The target is the DUF2513 domain-containing protein from Vibrio vulnificus.

Target, whose residues are written without a prefix: MTRDMALIRKLLIDIEGHPNKISRISYDEHTQEEVNYHISLMINAGLLDGTYRRSENVSSMAPSQIFINSITWSGHEVLDNLRKEDVWNIIKTEFKNDSIDTIVSVAKDLAIGFAKKKLTSLLDENKP

Starting binder, an antibody Fv with heavy chain (H:) and light chain (L:), each numbered sequentially along the chain shown: VH: EVQLQQSGAELVKPGASVKLSCTASGFTITEFEMHWVKQRPEQGLEWIGRIELKDGSTKYDPKFQGKATITADTSSNTAYLQLSSLTSEDTAVYYCARGLFMRYWGQGTTLTVSS VL: DIVLTQSQKFMSTSVGDRVSVTCKASQNDAFFLAWYQQKPGQSPKALIYSKSRRYSGVPDRFTGSGSGTDFTLTISNVQSEDLAEYFCQQFLDGVYTFGGGTKLEIK

A model of the two together, with the target as the first chain:
Amino acid sequence: MTRDMALIRKLLIDIEGHPNKISRISYDEHTQEEVNYHISLMINAGLLDGTYRRSENVSSMAPSQIFINSITWSGHEVLDNLRKEDVWNIIKTEFKNDSIDTIVSVAKDLAIGFAKKKLTSLLDENKP
Amino acid sequence: EVQLQQSGAELVKPGASVKLSCTASGFTITEFEMHWVKQRPEQGLEWIGRIELKDGSTKYDPKFQGKATITADTSSNTAYLQLSSLTSEDTAVYYCARGLFMRYWGQGTTLTVSS
Amino acid sequence: DIVLTQSQKFMSTSVGDRVSVTCKASQNDAFFLAWYQQKPGQSPKALIYSKSRRYSGVPDRFTGSGSGTDFTLTISNVQSEDLAEYFCQQFLDGVYTFGGGTKLEIK
């Protein structure tokens, strides 16, 4: 099952908007197996605080059940960075085949770097 | 996955113009930057400029203003480098590189300017 | 104008050694500092982005470090295939600059 960063981004957006703990998310354009698999990747990567249960079908890579408590601190940082259009465009074109850890790191670097450029132009000097 | 294929070696006379090409493959969209880089024998890498393929906007190192013209054909995912008024100083290998981070590089095109 | 200075044009080392290639930026805005490897007869290969982050597939023996204006590419346990020229590079506001390069010889 191929990792889909657009789905991960959509999941982060939708989970942030939800007021309660989540035991199921479904989309018309994705299978439940696909969604559950990506939630398990996000839990394992530390983006979500939650648990999941293996499928009784031993050949399935997707968990049969998922339980999401919240987005972690790292998950919120990733979400805030990935919702920026310039950051997301670079991720989906230049890093789409890289690991989640790499994508998290790049998204953070891009967001910080773009913000520092603006501050540097205003301040001239910023060394502590 | 991402591959950049550059046009073949060129032998040209001083005063002429040349147009080098760089074609990207292995993806379905054209929303990226393409860069051109010059490397003379026993010299380092010199950034020439870049083009945004989505809107055709360009930016150049001041040293190449008037020398280099970067264009693109988004339907073919191809960027072009045109060099005008060629001199022996333009003898070099020219690379294309893709993306904000210049992560993906072409194989290089050797240009020789000789009388 | 952004200038990247690699003061060492040539370095010589032996297999198994540890070597450091230095790069000095003219401005304190080198957040997007990168390192490239160019083996003889080949195009440049991206090694390091954002000062210290390795691209996937780059061996762990390549380490980027530094802050402010002073940056270093460290190659530990040098291998014979590390014979190459190494370039630092920075971009800021769509403008790109390369260091002059450091040729590493392995004896």
């Amino acid at each position: 099952m191929t990792r889909d960063m657009a789905l991960i981004r959509k999941l982060l957006i939708d989970i942030e908007g939800h007021p309660n703990k989540i035991s199921r998310i479904s989309y018309d354009e994705h299978t439940q197996e696909e969604v559950n698999y990506h939630i398990s990747l996000m839990i394992n990567a530390g983006l979500l605080d939650g648990t999941y249960r293996r499928s009784e079908n031993v050949s399935s890579m997707a968990p049969s059940q998922i339980f999401i408590n919240s987005i972690t601190w790292s998950g919120h940082e990733v979400l805030d960075n990935l919702r920026k259009e310039d950051v997301w465009n670079i991720i989906k074109t230049e890093f789409k085949n890289d690991s989640i850890d790499t994508i998290v790191s790049v998204a953070k670097d891009l967001a910080i770097g773009f913000a520092k450029k603006k501050l540097t132009s205003l301040l001239d000097e910023n060394k502590p | 996955e991402v591959q950049l294929q550059q046009s073949g070696a060129e032998l040209v006379k001083p005063g002429a113009s040349v147009k080098l090409s760089c074609t990207a493959s292995g993806f379905t969209i054209t929303e990226f930057e393409m860069h051109w880089v010059k490397q003379r024998p026993e010299q380092g890498l010199e950034w020439i400029g870049r083009i945004e393929l989505k809107d055709g906007s360009t930016k150049y190192d001041p040293k190449f203003q008037g020398k280099a013209t970067i264009t693109a054909d988004t339907s073919s995912n191809t960027a072009y480098l045109q060099l005008s008024s060629l001199t022996s100083e333009d003898t070099a290998v020219y690379y294309c590189a893709r993306g904000l981070f210049m992560r993906y590089w072409g194989q290089g095109t050797t240009l020789t300017v000789s009388s | 104008d952004i200038v990247l200075t690699q003061s060492q044009k040539f370095m010589s080392t032996s297999v198994g050694d540890r070597v450091s290639v230095t790069c000095k930026a003219s401005q304190n805005d080198a957040f997007f500092l990168a390192w490239y490897q160019q083996k003889p007869g080949q195009s440049p290969k991206a090694l390091i982005y954002s000062k210290s982050r390795r691209y996937s597939g780059v061996p762990d023996r390549f380490t980027g470090s530094g802050s402010g204006t002073d940056f270093t590419l460290t190659i530990s346990n040098v291998q014979s295939e590390d014979l190459a020229e190494y370039f630092c590079q920075q971009f800021l506001d769509g403008v790109y600059t390369f260091g002059g390069g450091t040729k590493l010889e392995i004896k």

Every structure and every binding outcome below is computed, not measured, so experiments could disagree.

## Mutant 1: S to H at position L:50

Here S to H at position L:50, in CDR-L2, is examined. Binding to the target is predicted to be diminished by it, so the starting design remains the incumbent, the best binder so far. In that design L:S50 is a small polar residue that rests against D109 and hydrogen-bonds to it. The model cannot place the histidine reliably, so its new contacts are unknown. A likely reason for the loss is size: the imidazole ring is much bulkier than serine's side chain, and the space beside D109 may not accommodate it.

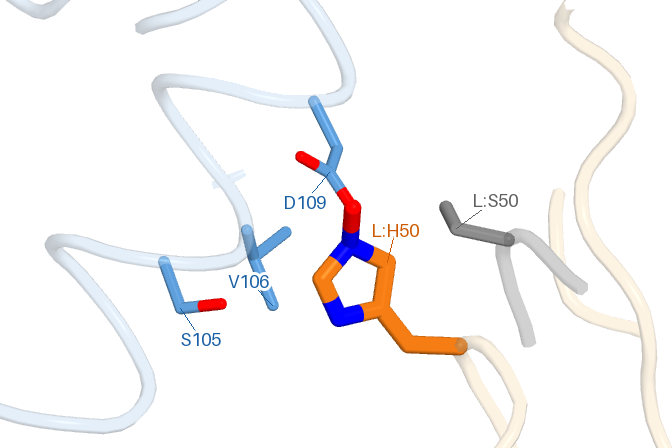
Close-up of S to H at position L:50, with the old side chain in gray, the new one in orange and target residues S105, V106 and D109 in blue. In every panel, a dashed line is a polar contact in that particular model; the text counts only contacts that most of the models share.

## Mutant 2: I to G at H:29, L to F at H:100, R to K at H:103

The binder with I to G at position H:29 (CDR-H1) and L to F at H:100 and R to K at H:103 (both CDR-H3) is predicted to match the incumbent, which stays in place. H:I29 sits against T93, and glycine gives that contact up. H:L100 touches I90; phenylalanine keeps I90, adds L110 and F114, and retains the backbone hydrogen bond to E94. H:R103 hydrogen-bonds to the backbone of E94 and forms a salt bridge with D98; lysine keeps only the first. Elsewhere, H:E31 gains a salt bridge with K92, while L:S50 loses its hydrogen bond to D109. Gains and losses may simply offset each other, but the trio cannot show which mutation does what.

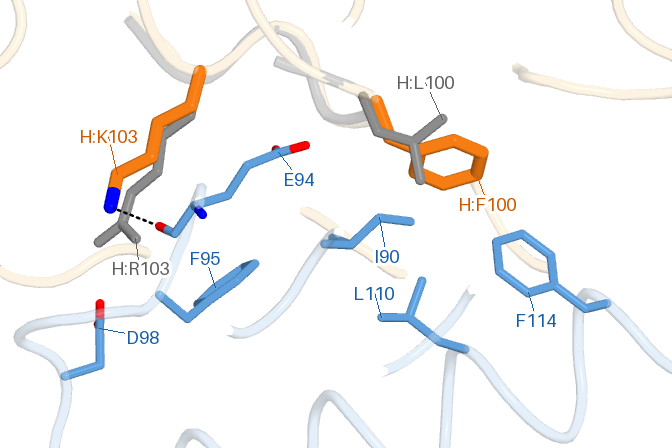
Close-up of L to F at position H:100 and R to K at position H:103, with target residues I90, E94, F95, D98, L110 and F114.

## Mutant 3: L to F at position H:100

CDR-H3, L to F at position H:100 in the binder: predicted to strengthen binding to the target. This mutant becomes the incumbent, and F100 is carried forward. The leucine reaches only I90. The phenylalanine touches I90, L110 and F114, and the residue's backbone still hydrogen-bonds to E94. One contact disappears elsewhere, the hydrogen bond from L:R53 to S105. Because this mutation is tested alone, the gain belongs to it, and the probable reason is that a larger, aromatic side chain covers more of this greasy patch.

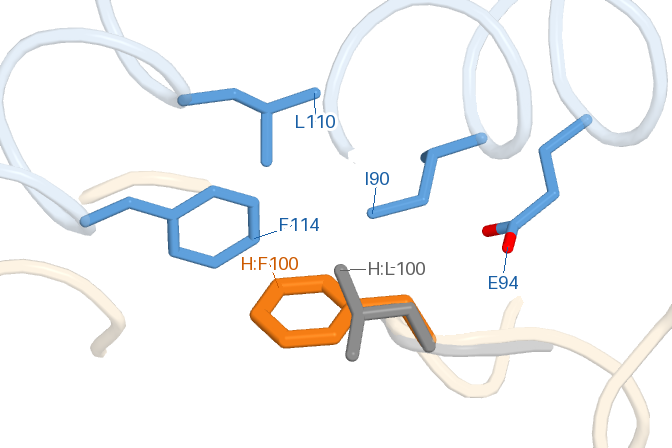
Close-up of L to F at position H:100, with target residues I90, E94, L110 and F114.

## Mutant 4: Y to R at H:104, F to Y at L:32, S to A at L:56

If we introduce Y to R at position H:104 (CDR-H3), F to Y at L:32 (CDR-L1) and S to A at L:56 (CDR-L2), what we can expect to see is looser binding. The incumbent stays. In it, H:Y104 only grazes E94, and the arginine finds no lasting contact. L:F32 lies against L110, G113 and F114; tyrosine gains a hydrogen bond to the backbone of L110 but lets go of F114. Position L:56 hovers near D98 with either residue. L:R53 regains its hydrogen bond to S105, while L:S50 no longer rests against D109. Tyrosine's added polarity may suit the F114 side of this surface poorly, though the three mutations are not separated.

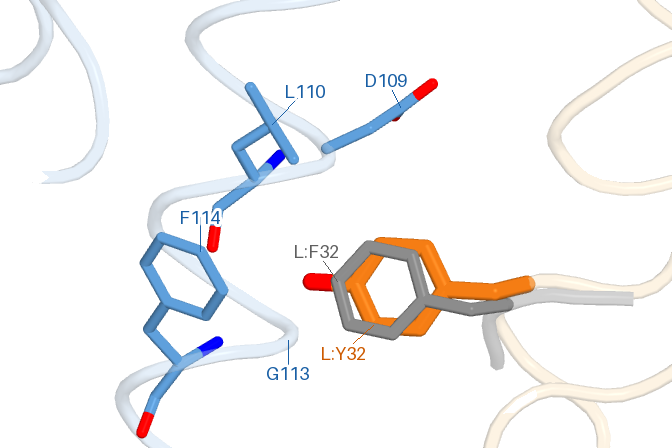
Close-up of F to Y at position L:32, with target residues D109, L110, G113 and F114.

## Mutant 5: D to E at position H:55

Here D to E at position H:55, in CDR-H2, is examined. Binding is predicted to be diminished by it, and the incumbent holds. Neither the aspartate nor the glutamate has a lasting contact with the target, yet the whole pose shifts. H:F32 picks up E94, while H:F101 loses I90, L:S50 loses its packing against D109 and L:Y55 loses F95. The charge is unchanged and the side chain only slightly longer, so the contacts show what is lost without explaining why this mutation triggers it.

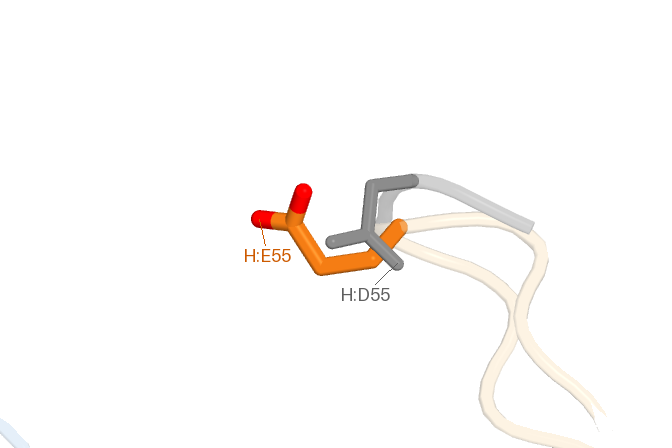
Close-up of D to E at position H:55, where no target residue is close enough to be drawn.

## Mutant 6: G to H at H:99, F to W at H:100, R to I at H:103

The binder with G to H at position H:99, F to W at H:100 and R to I at H:103, all in CDR-H3, is predicted to underperform the incumbent by a wide margin. The incumbent stays. There, H:G99 skims E94, H:F100 fills the space among I90, L110 and F114, and H:R103 holds the backbone of E94 and the charge of D98. The model gives no trustworthy placement for the three replacements. Isoleucine certainly cannot form a salt bridge with D98, which may contribute, but the share owed to each mutation is unknown.

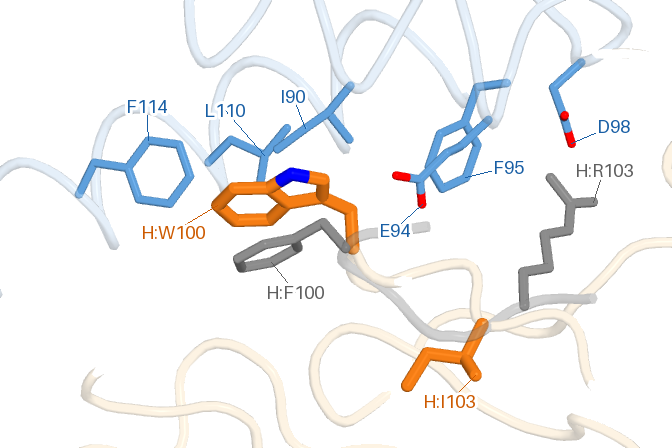
Close-up of F to W at position H:100 and R to I at position H:103, laid onto the earlier design's pose, with target residues I90, E94, F95, D98, L110 and F114.

## Mutant 7: R to N at position H:103

CDR-H3, R to N at position H:103 in the binder: predicted to weaken binding to the target. The incumbent remains. H:R103 hydrogen-bonds to the backbone of E94 and pairs its positive charge with D98; the asparagine has no steady contact with the target at all. H:F32 gains E94, but L:S50 stops packing against D109 and L:Y55 loses F95. The likely reason is that asparagine is shorter and neutral, so it cannot replace the salt bridge.

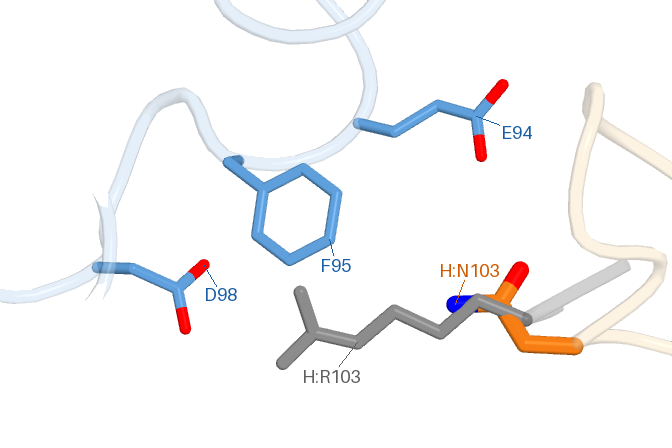
Close-up of R to N at position H:103, with target residues E94, F95 and D98.

## Mutant 8: F to E at H:100, F to Y at H:101, Y to M at L:49

If we introduce F to E at position H:100 and F to Y at H:101 (both CDR-H3), with Y to M at L:49 (light-chain framework), what we can expect to see is much looser binding. The incumbent stays. Before the change, H:F100 touches I90, L110 and F114; H:F101 touches I90, F95, V106 and L110; and L:Y49 rests on V106. Both heavy-chain residues also hydrogen-bond to E94 through their backbones. None of the new side chains is placed reliably. Putting glutamate's negative charge among greasy residues is a plausible cause, but the other two mutations may share the blame.

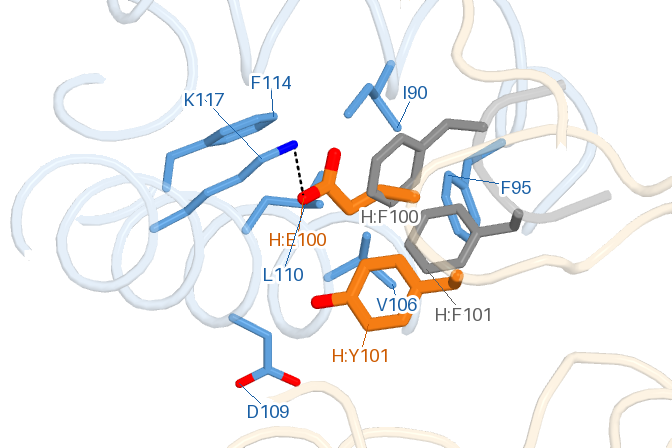
Close-up of F to E at position H:100 and F to Y at position H:101, with target residues I90, F95, V106, D109, L110, F114 and K117.

## Mutant 9: F to Y at H:27, Y to W at L:55

Here F to Y at position H:27 (CDR-H1) and Y to W at L:55 (CDR-L2) are examined. Binding is predicted to be diminished by the pair, and the incumbent holds. Position H:27 has no steady target contact before or after. L:Y55 sits against F95, and the tryptophan, also aromatic, does the same. The visible losses lie elsewhere: H:R103 loses its salt bridge with D98, and L:S50 and L:R53 both stop packing against D109. The direct contacts do not reveal which mutation causes this.

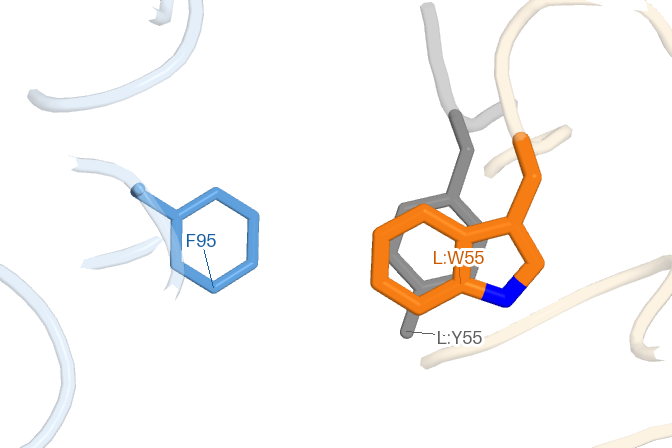
Close-up of Y to W at position L:55, with target residue F95.

## Mutant 10: F to V at H:100, Y to H at L:49

The binder with F to V at position H:100 (CDR-H3) and Y to H at L:49 (framework) is predicted to underperform the incumbent badly. The incumbent stays. Valine keeps I90 and the backbone hydrogen bond to E94 but loses L110 and F114. At L:49, tyrosine's contact with V106 gives way to histidine's contact with F95. L:F32 gains D109 but loses G113 and F114, L:F31 loses D109, and L:D93 gains K117. Valine is probably too small to fill the space phenylalanine occupies, though the histidine may also contribute.

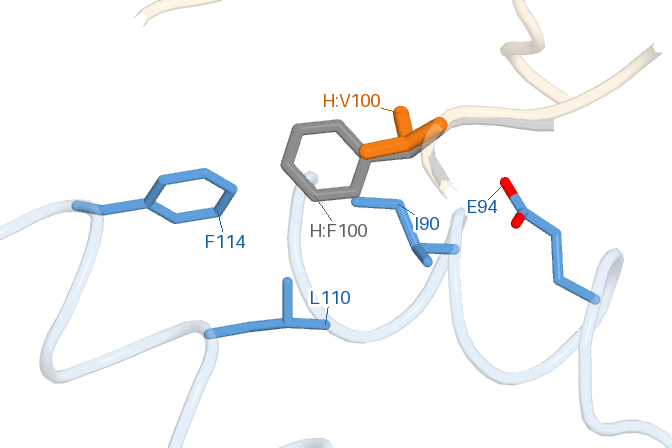
Close-up of F to V at position H:100, with target residues I90, E94, L110 and F114.

## Mutant 11: F to M at H:100, F to I at H:101, S to H at L:50

CDR-H3 and CDR-L2, F to M at position H:100, F to I at H:101 and S to H at L:50 in the binder: predicted to weaken binding to the target severely. The incumbent remains. The two phenylalanines together cover I90, F95, V106, L110 and F114, and L:S50 hydrogen-bonds to D109. The replacements have no dependable modelled position. Methionine and isoleucine are greasy but not aromatic, which may matter beside F95 and F114. The histidine at L:50 is already predicted to hurt by itself, so the loss cannot be divided.

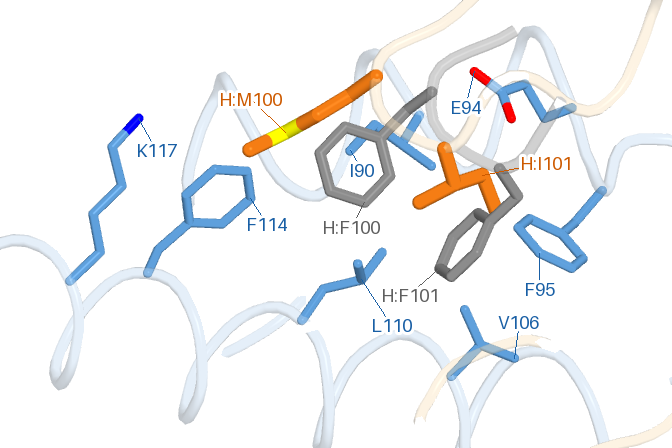
Close-up of F to M at position H:100 and F to I at position H:101, with target residues I90, E94, F95, V106, L110, F114 and K117.

## Mutant 12: Y to I at position L:55

If we introduce Y to I at position L:55, in CDR-L2, what we can expect to see is looser binding. The incumbent stays. L:Y55 rests against F95, whereas the isoleucine has no steady contact. H:F32 gains E94 and L:R53 gains a hydrogen bond to S105, but the prediction still falls. The likely reason is the loss of an aromatic partner for F95.

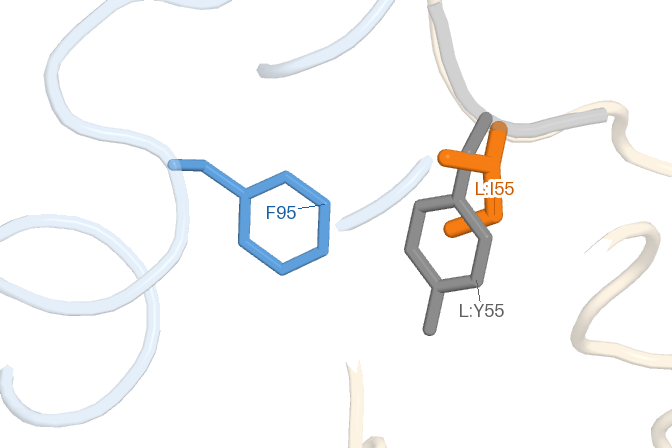
Close-up of Y to I at position L:55, with target residue F95.

## Mutant 13: E to L at H:33, K to I at L:51, F to Y at L:91

Here E to L at position H:33 (CDR-H1), K to I at L:51 (CDR-L2) and F to Y at L:91 (CDR-L3) are examined. Binding is predicted to be enhanced by the trio, which becomes the incumbent with all three mutations carried forward. None of these residues has a firm target contact before or after; L:F91 merely brushes K117, and the tyrosine loses even that. H:Y104 gains a hydrogen bond to the backbone of E94, while L:S50 no longer packs against D109. These contacts do not explain the gain, and no single mutation can claim it.

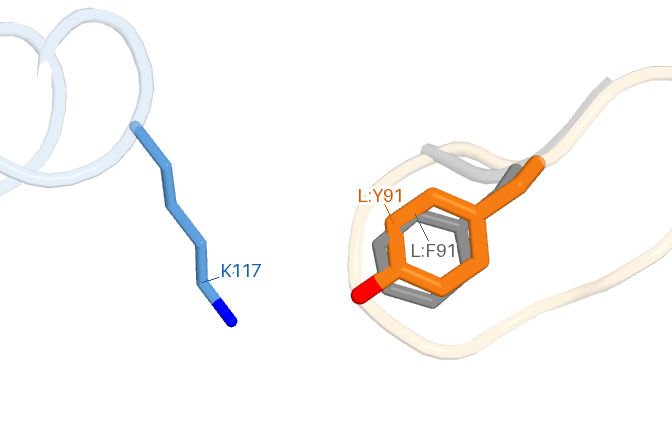
Close-up of F to Y at position L:91, with target residue K117.

## Mutant 14: S to N at position L:50

The binder with S to N at position L:50, in CDR-L2, is predicted to underperform the incumbent, which stays. Serine and asparagine both hydrogen-bond to D109, so the contacts alone do not account for the drop. Asparagine is the larger of the two, and crowding beside D109 is a possible reason.

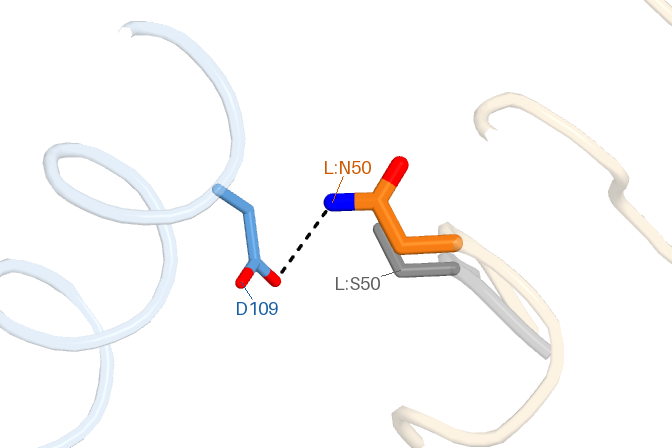
Close-up of S to N at position L:50, with target residue D109.

## Mutant 15: M to I at H:102, F to P at L:31

CDR-H3 and CDR-L1, M to I at position H:102 and F to P at L:31 in the binder: predicted to strengthen binding to the target. This mutant becomes the incumbent, keeping both mutations. H:102 has no steady target contact with either residue. L:F31 touches D109, I112 and G113; proline keeps D109 and G113. The pose shifts, and H:F32 gains T93 and E94. Against that, H:R98 loses its hydrogen bond to the backbone of T93, H:R103 loses both E94 and D98, and H:K54 comes close to K92, which has the same charge. The contact changes do not clearly explain the gain.

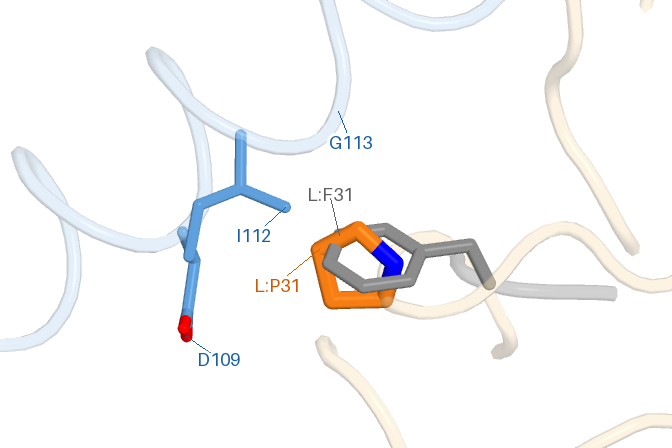
Close-up of F to P at position L:31, with target residues D109, I112 and G113.

## The overall best

The last mutant is the overall best, predicted to bind far better than the starting design. It combines L33, F100 and I102 in H: with P31, I51 and Y91 in L:.

Final binder: VH: EVQLQQSGAELVKPGASVKLSCTASGFTITEFLMHWVKQRPEQGLEWIGRIELKDGSTKYDPKFQGKATITADTSSNTAYLQLSSLTSEDTAVYYCARGFFIRYWGQGTTLTVSS VL: DIVLTQSQKFMSTSVGDRVSVTCKASQNDAPFLAWYQQKPGQSPKALIYSISRRYSGVPDRFTGSGSGTDFTLTISNVQSEDLAEYFCQQYLDGVYTFGGGTKLEIK

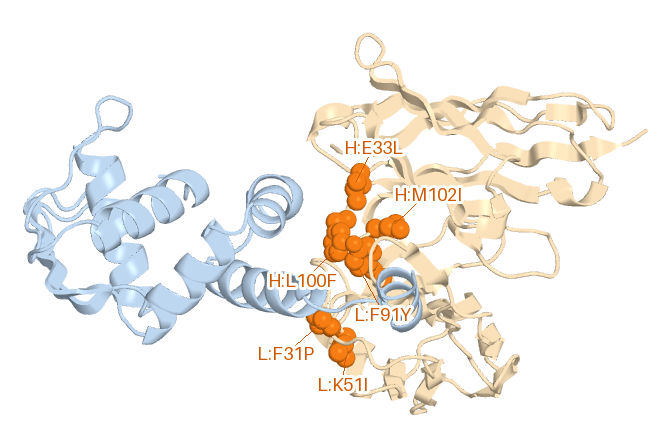
The whole final complex, with the target in pale blue, the binder in pale orange and the side chains that differ from the start as orange spheres.

## What this target wants from a binder

The predictions favor an aromatic center in CDR-H3. Phenylalanine at H:100, set against I90, L110 and F114, is the best-supported choice: it beats leucine in a clean test, while mutants carrying valine, methionine, tryptophan or glutamate there all fall far behind, always with other mutations present. Phenylalanine at H:101 covers I90, F95, V106 and L110; tyrosine and isoleucine appear only in heavily losing combinations, so keeping it is prudent rather than proven.

On the light chain, L:50 favors small, polar serine, since histidine and asparagine each lose alone. L:55 favors tyrosine over isoleucine; tryptophan is less certain, having been tested only in a pair. Phenylalanine at L:32 is worth keeping against L110, G113 and F114, though its tyrosine variant also came in company.

Charge matters around the edges. L:R53 pairs with D109, while L:D1 and L:D93 pair with K118 and K117, so acidic side chains suit that lysine-rich loop. At H:103, arginine is favored over asparagine, but the final model does without its contacts, so that position is not indispensable. The proximity of H:K54 to K92 is a blemish to examine next.

What to avoid is a charged or undersized side chain at H:100, bulk at L:50, and the assumption that residues without contacts are free to change: D to E at H:55 costs predicted binding without touching the target.